Researcher: The target is a DUF7660 domain-containing protein from Eubacteriales, possibly just one domain of it, and the binder is a nanobody.

Target sequence: MENPVEQINNIANMDDFLNFVVRLAMDSKEHPEEWANTTITDYLGQMASWVDDCSVFDDTVDWEKVDYKTFAKILYMGKIYE

Starting nanobody: QVQLVESGGGLVQAGGTLKLSCAASGSIEIILQMAWYRQAPGKQRELVASIDFGGYIYYADSVKGRFTISKDNAENTLYLRMNSLKPEDTAVYYCKAGVRQSGKGYPYWGQGTQVTVSS

A model of the two together, with the target as the first chain:
């Protein structure tokens, strides 16, 4: 998956978010070897673990009001967080 | 226990360049985020730039295009290259690391390094 961080940074609306989610879903089929988490349970668990770990210090995120950009970042961490 | 040591601060004339470094050491499972904050006299500490586990980079609007954050993962060292410095960039610059230790996230702070930009 090429430049996912740049794409996340450019999410401005629902359409941008949906494009990212579809791209992430296709990436799981096309590049499974790049995924740290390959089951639904592991993917969802690591999303939650990353949020729990980072919410205590990450000031770049409004943890009380999650926007599309933050949601896309959480979904991406489900792929890579271990 | 994580220790953060900043260096590279100093006095510079407006328009000049400085490069800050922050070396992280200690018992670290994962570095989840590293960041530069700054605090001018009489002001609240503000986030300047950060880089996280996934490579996501954030810049405050006041420094975009002038400052560049980078990280050397092999040496656990964070850098901030500051170009086109202005008197309003004068502050103590603090390194912050968010790390995972024993299954939990923790913030750690450096002692700070003074940056002074003269007109």
């Amino acid at each position: 998956m090429e430049n996912p961080v740049e794409q996340i940074n450019n999410i401005a609306n629902m359409d941008d978010f949906l494009n990212f989610v579809v791209r992430l879903a296709m990436d799981s089929k096309e590049h499974p070897e790049e995924w740290a988490n390959t089951t639904i349970t592991d993917y969802l668990g690591q999303m939650a673990s990353w949020v729990d770990d980072c919410s205590v210090f990450d000031d770049t995120v409004d943890w009380e009001k999650v926007d599309y950009k933050t949601f896309a970042k959480i979904l991406y961490m489900g792929k890579i967080y271990e | 226990q994580v220790q953060l040591v900043e260096s590279g601060g100093g006095l510079v004339q407006a328009g000049g360049t400085l490069k800050l470094s922050c070396a992280a050491s200690g018992s670290i499972e994962i570095i989840l985020q590293m960041a530069w904050y700054r605090q001018a006299p009489g002001k609240q500490r503000e986030l300047v730039a950060s880089i996280d586990f996934g490579g996501y980079i954030y810049y405050a609007d006041s420094v975009k295009g002038r400052f560049t954050i980078s990280k050397d993962n092999a040496e656990n060292t964070l850098y901030l290259r500051m170009n086109s410095l202005k008197p309003e960039d004068t502050a103590v610059y603090y390194c912050k690391a968010g790390v995972r230790q024993s299954g939990k996230g923790y913030p750690y702070w450096g002692q700070g390094t003074q940056v002074t930009v003269s007109s």

Where do they meet?

Modeller: The site combines helices and loops. It offers an acidic stretch (Asp53, Asp58, Asp59) around Phe57, a positive Lys73, and hydrophobic surface from Val5, Met77, Ile80 and Tyr81. Numbering runs sequentially along each chain, without an antibody scheme. Every structure and change in binding here is computed, not measured.

Researcher: The first step is G105H. Gly105, in the binder's CDR3 loop, just brushes target Asp53, Val56 and Phe57. Does histidine weaken or strengthen the grip?

Modeller: It is predicted to weaken it greatly. No reliable pose emerges, perhaps because there is no room for a ring.

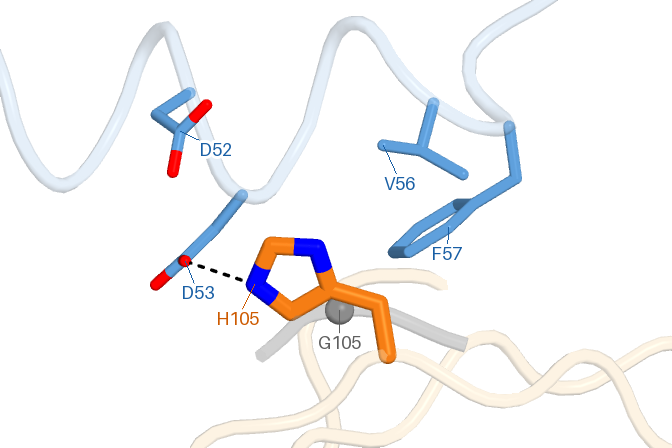
G105H near target Asp53, Val56 and Phe57, with the old residue gray, the new one orange and the target blue. In every panel, a dashed line is a polar contact in that particular model; the text counts only contacts that most of the models share.

Researcher: Is G105R, at that same glycine, likely to make the binder stickier when paired with Y58H? Tyr58 in CDR2 rests against target Thr60.

Modeller: No, far less sticky in the prediction. The binder's placement becomes uncertain, and this pair cannot tell us which substitution is responsible.

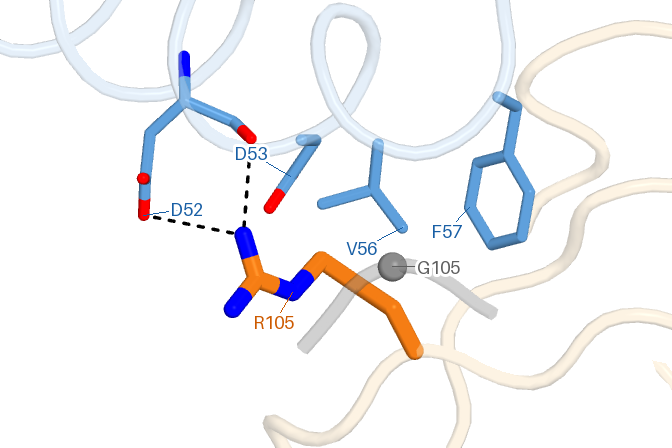
G105R near target Asp52, Asp53, Val56 and Phe57.

Researcher: Then rate G105R alone, replacing only that lightly touching glycine.

Modeller: Very harmful to predicted binding, again without a dependable pose. Arginine is damaging by itself, leaving the effect of Y58H unknown. Since histidine also fails, the position probably needs glycine's small size or backbone freedom, despite the acids nearby.

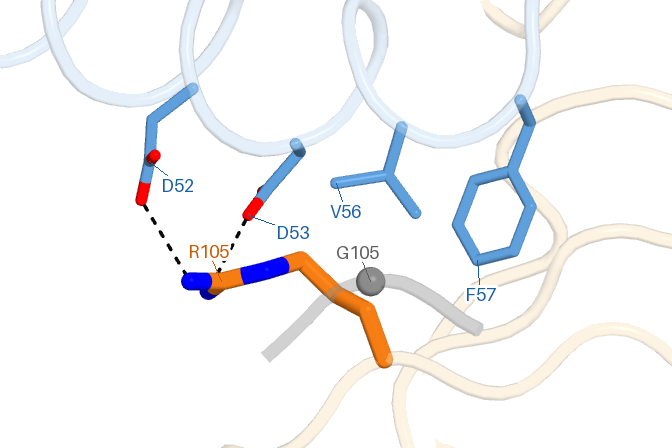
G105R beside target Asp53, Val56 and Phe57.

Researcher: Ser50 in CDR2 grazes target Thr60. Does S50D loosen or tighten the grip?

Modeller: It loosens the modelled grip, though less drastically. There is no trustworthy pose to inspect, but an added negative charge may be unwelcome near the target's acidic loop.

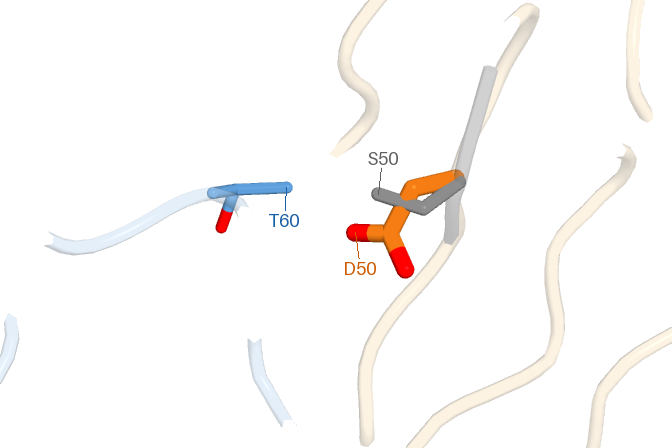
S50D beside target Thr60.

Researcher: Are Q33Y and R100W together likely to make it stickier? Gln33 in CDR1 lies against target Phe57 and Asp58, hydrogen bonding to the latter, while Arg100 in CDR3 forms a salt bridge with target Asp53.

Modeller: No, I expect it to be much less sticky. No clear binding arrangement is found. Bulky aromatics may be poor replacements for polar partners of those acids, though their effects cannot be separated.

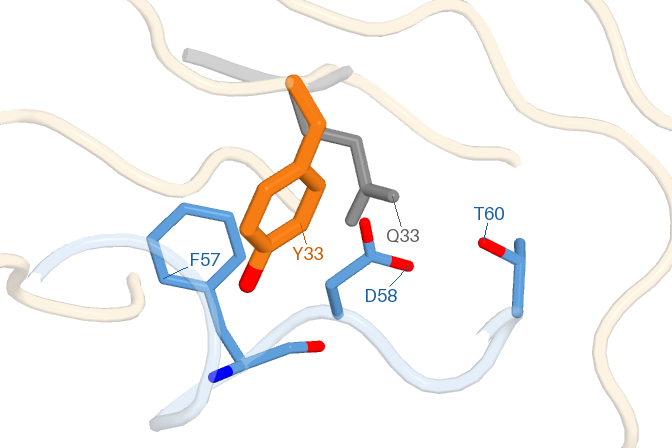
Q33Y laid onto the earlier design's pose, near target Phe57, Asp58 and Thr60.

Researcher: Rate D52L with Y56V, both in CDR2. The binder's Asp52 makes a salt bridge with target Lys73, and its Tyr56 contacts target Val5, Asn9 and Lys73.

Modeller: Very harmful, by the prediction, and the pose is unresolved. Losing the charge pair, the broad ring or both could account for it. The starting sequence remains the working design.

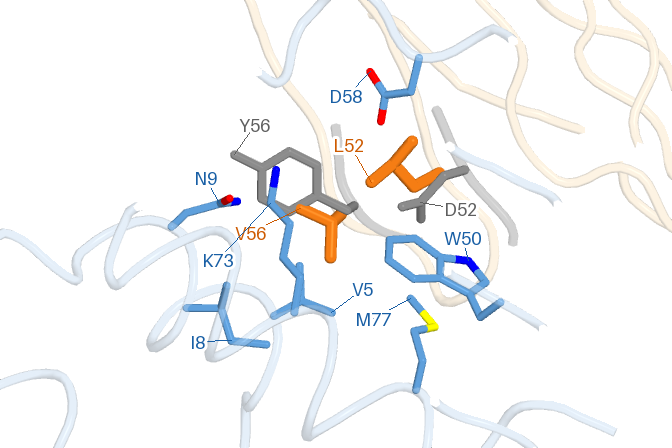
D52L and Y56V among target Val5, Asn9, Asp58 and Lys73.

Researcher: Gly54 in CDR2 only skims target Val5, Met77 and Ile80. Does G54V weaken or strengthen the grip?

Modeller: It strengthens the predicted grip greatly. Valine nestles against target Val5 and Met77, plausibly filling hydrophobic space in this design. Binder Phe53 also gains contact with target Trp50, and binder Arg100 now packs against target Asp53. G54V joins the working design.

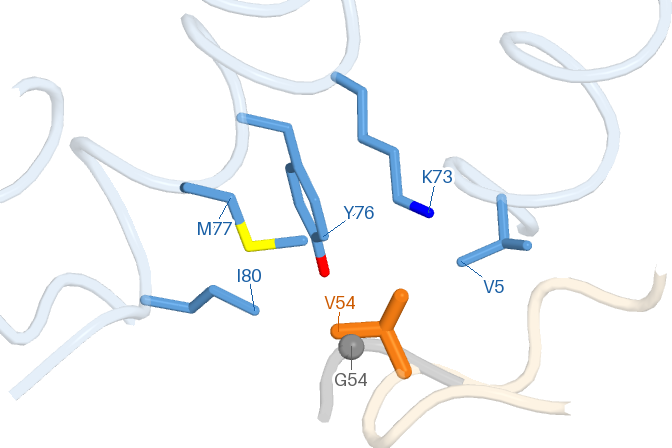
G54V facing target Val5, Met77 and Ile80.

Researcher: Is K96W likely to make it stickier? Lys96 in CDR3 lies along target Phe57, hydrogen bonds to its backbone and forms a salt bridge with target Asp59.

Modeller: No, it is modelled as far less sticky, with no convincing pose. Tryptophan cannot supply the salt bridge, and its rigid bulk probably fits poorly where a slender lysine sits.

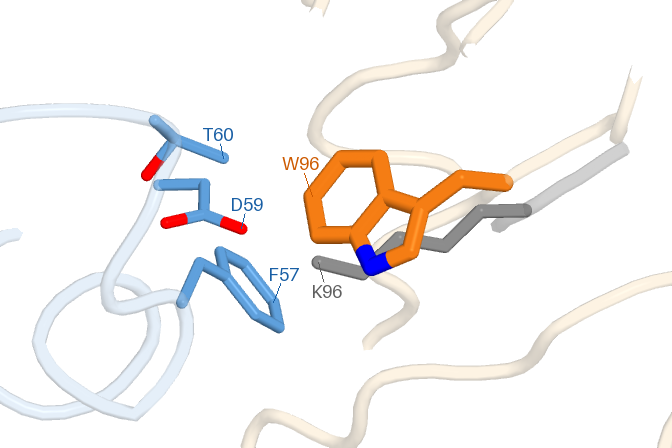
K96W near target Phe57, Asp59 and Thr60.

Researcher: Rate G98A. Gly98 in CDR3 makes only glancing contact with target Phe57.

Modeller: Very harmful to computed binding. The binder cannot be placed with confidence. Even a methyl group may crowd that ring, or the loop may need a shape that favors glycine.

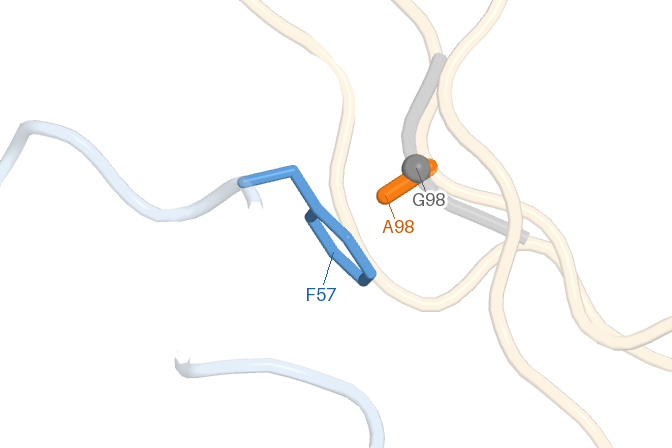
G98A beside target Phe57.

Researcher: Binder Tyr56 now touches target Val5, Asn9, Lys69 and Lys73. What does Y56F do to the grip?

Modeller: It is predicted to strengthen it greatly. The ring trades target Lys69 for Ile8 and keeps its other partners, while binder Val54 exchanges target Val5 for Ile80. Dropping the hydroxyl probably suits this largely hydrophobic patch. The working design now carries G54V and Y56F.

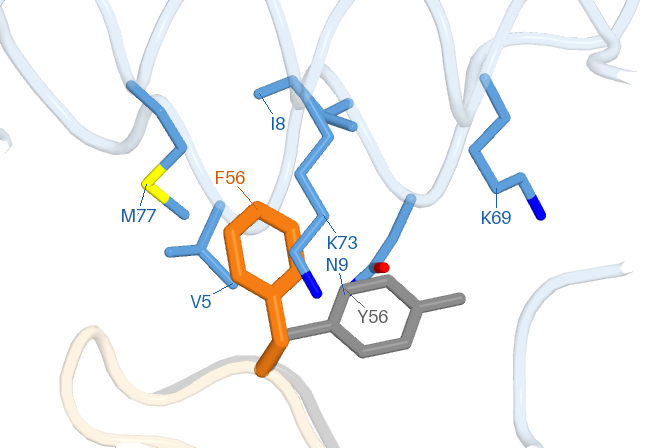
Y56F among target Val5, Ile8, Asn9, Lys69 and Lys73.

Researcher: Would F53I with R100Y make it stickier? Phe53 in CDR2 sits against target Trp50, Met77, Ile80 and Tyr81. Binder Arg100 contacts target Tyr81, pairs with Asp53 and hydrogen bonds to the backbone of Glu82.

Modeller: No, much less sticky is the prediction. Ile53 makes no consistent target contact, and Tyr100 touches target Asp53 without the salt bridge or backbone hydrogen bond. Either loss could matter, or both.

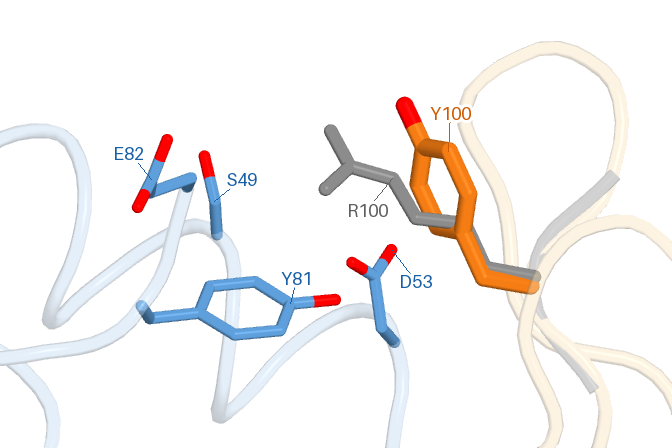
R100Y near target Asp53, Tyr81 and Glu82.

Researcher: Rate Q33R with R100T. Binder Gln33 still engages target Phe57 and Asp58, and binder Arg100 holds target Asp53, Tyr81 and Glu82.

Modeller: Very harmful, as modelled, with no settled pose. Threonine lacks arginine's reach and charge, while arginine may be too long for binder position 33. Neither can be blamed individually.

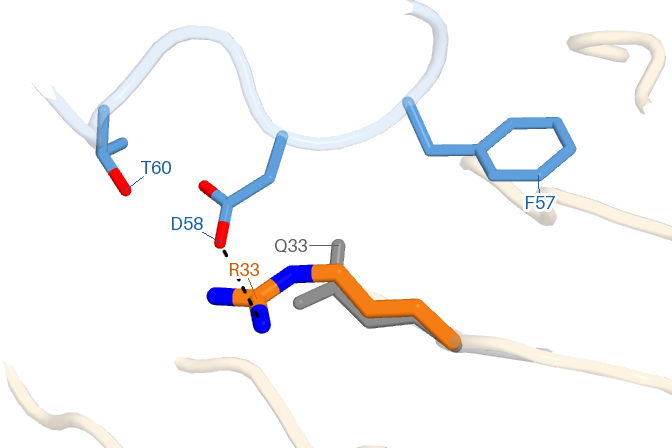
Q33R near target Phe57, Asp58 and Thr60.

Researcher: Ser102 in CDR3 has no lasting contact with the target. Does S102R weaken or strengthen the grip?

Modeller: Neither, the predicted grip is essentially unchanged. Arginine finds no steady partner either, suggesting this position lies outside the interface. The working design keeps serine.

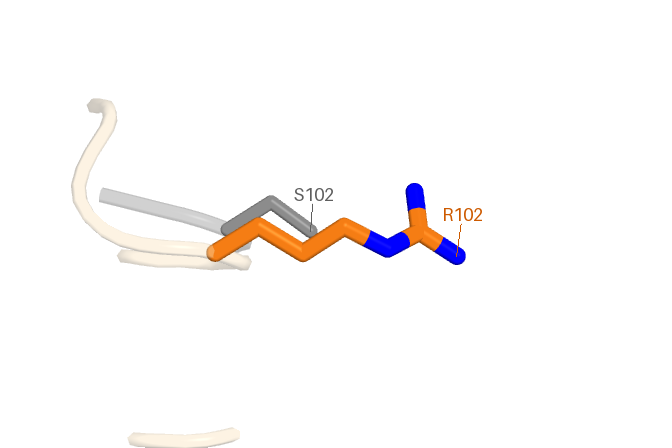
S102R, with no target residue close enough to be drawn.

Researcher: Are L32P and Y58E likely to make it stickier? Leu32 in CDR1 leans on target Cys54, Phe57 and Tyr81, and binder Tyr58 on target Thr60.

Modeller: No, it is computed to be far less sticky. Proline keeps target Phe57 and Tyr81 but loses Cys54. Binder Glu58 forms a salt bridge with target Lys73, but binder Asp52 loses its own. Other contacts shift, including a new backbone hydrogen bond from binder Gly105 to target Asp53. Exchanging salt bridges probably cannot repay the lost packing, though neither substitution is isolated.

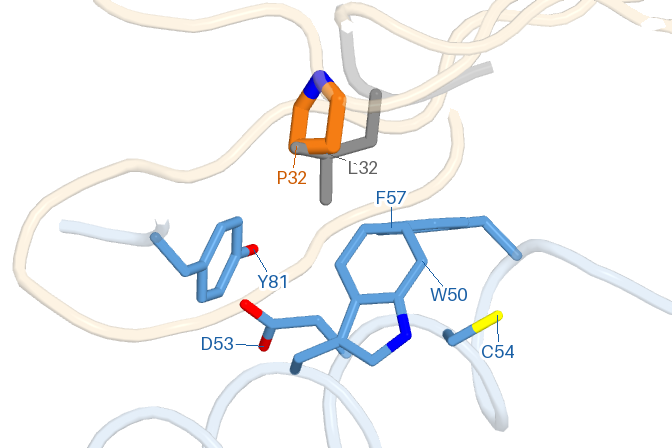
L32P beside target Cys54, Phe57 and Tyr81.

Researcher: Rate F56L. Binder Phe56 covers target Val5, Ile8, Asn9 and Lys73.

Modeller: Very harmful to expected binding. Leucine retains those contacts except Ile8, and binder Val54 swaps target Ile80 for Val5. Since tyrosine also misses Ile8, this patch seems to prefer a flat, nonpolar ring. Phenylalanine stays.

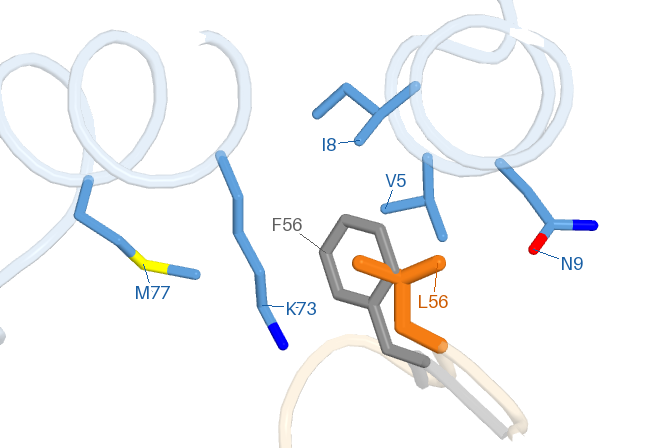
F56L among target Val5, Ile8, Asn9 and Lys73.

Researcher: Does V54G with Y106R weaken or strengthen the grip? Binder Val54 rests on target Met77 and Ile80, while Tyr106 in CDR3 scarcely reaches target Phe57.

Modeller: The pair strengthens the predicted grip, and both enter the working design. Gly54 and Arg106 touch the target only lightly. Binder Leu32 gains target Asp53 and binder Phe56 gains target Tyr76, although binder Asp52 comes near the like-charged target Asp58. These contacts do not clearly explain the gain, given valine's earlier benefit. Arginine might attract the acidic target from a distance, but neither substitution can take the credit alone.

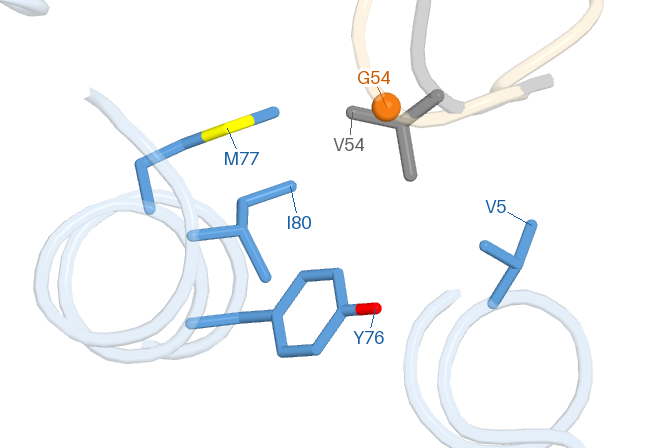
V54G facing target Val5, Tyr76, Met77 and Ile80.

Researcher: Which design is best overall?

Modeller: That one, which has a confidently modelled interface and is predicted to bind far better than the start. With glycine restored at position 54, it differs only by Y56F and Y106R.

Final sequence: QVQLVESGGGLVQAGGTLKLSCAASGSIEIILQMAWYRQAPGKQRELVASIDFGGFIYYADSVKGRFTISKDNAENTLYLRMNSLKPEDTAVYYCKAGVRQSGKGRPYWGQGTQVTVSS

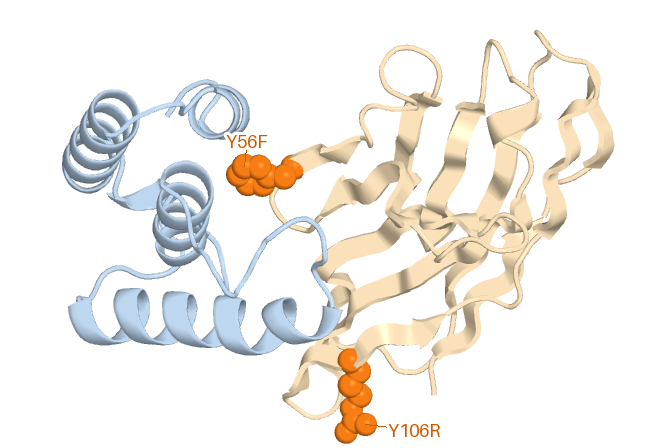
The whole final complex, with the target pale blue, the binder pale orange and the side chains changed by Y56F and Y106R as orange spheres.

Researcher: What does this target want from a binder?

Modeller: The predictions favor hydrophobic packing beside well-placed polar partners. The clearest preference is phenylalanine at binder position 56, which ends up against target Val5, Ile8, Lys73, Tyr76 and Met77. Binder Leu32 and Phe53 extend the packing around target Tyr81, and binder Tyr58 covers target Thr60.

For the target's acids, the predictions favor the binder's Lys96 opposite Asp59, its Gln33 opposite Asp58 and its Arg100 opposite Asp53, while binder Asp52 pairs with target Lys73. Support for binder positions 32, 33, 52, 53, 58 and 100 is less direct, since they change only in pairs.

They also favor keeping glycine at binder positions 98 and 105, and avoiding aspartate at 50, tryptophan at 96 and smaller aliphatic side chains at 56. Position 54 can take valine or glycine, depending on the accompanying changes. Positive charge is no general remedy, even on this acidic surface: arginine is predicted to hurt at 105, do nothing at 102 and be part of an improvement at 106.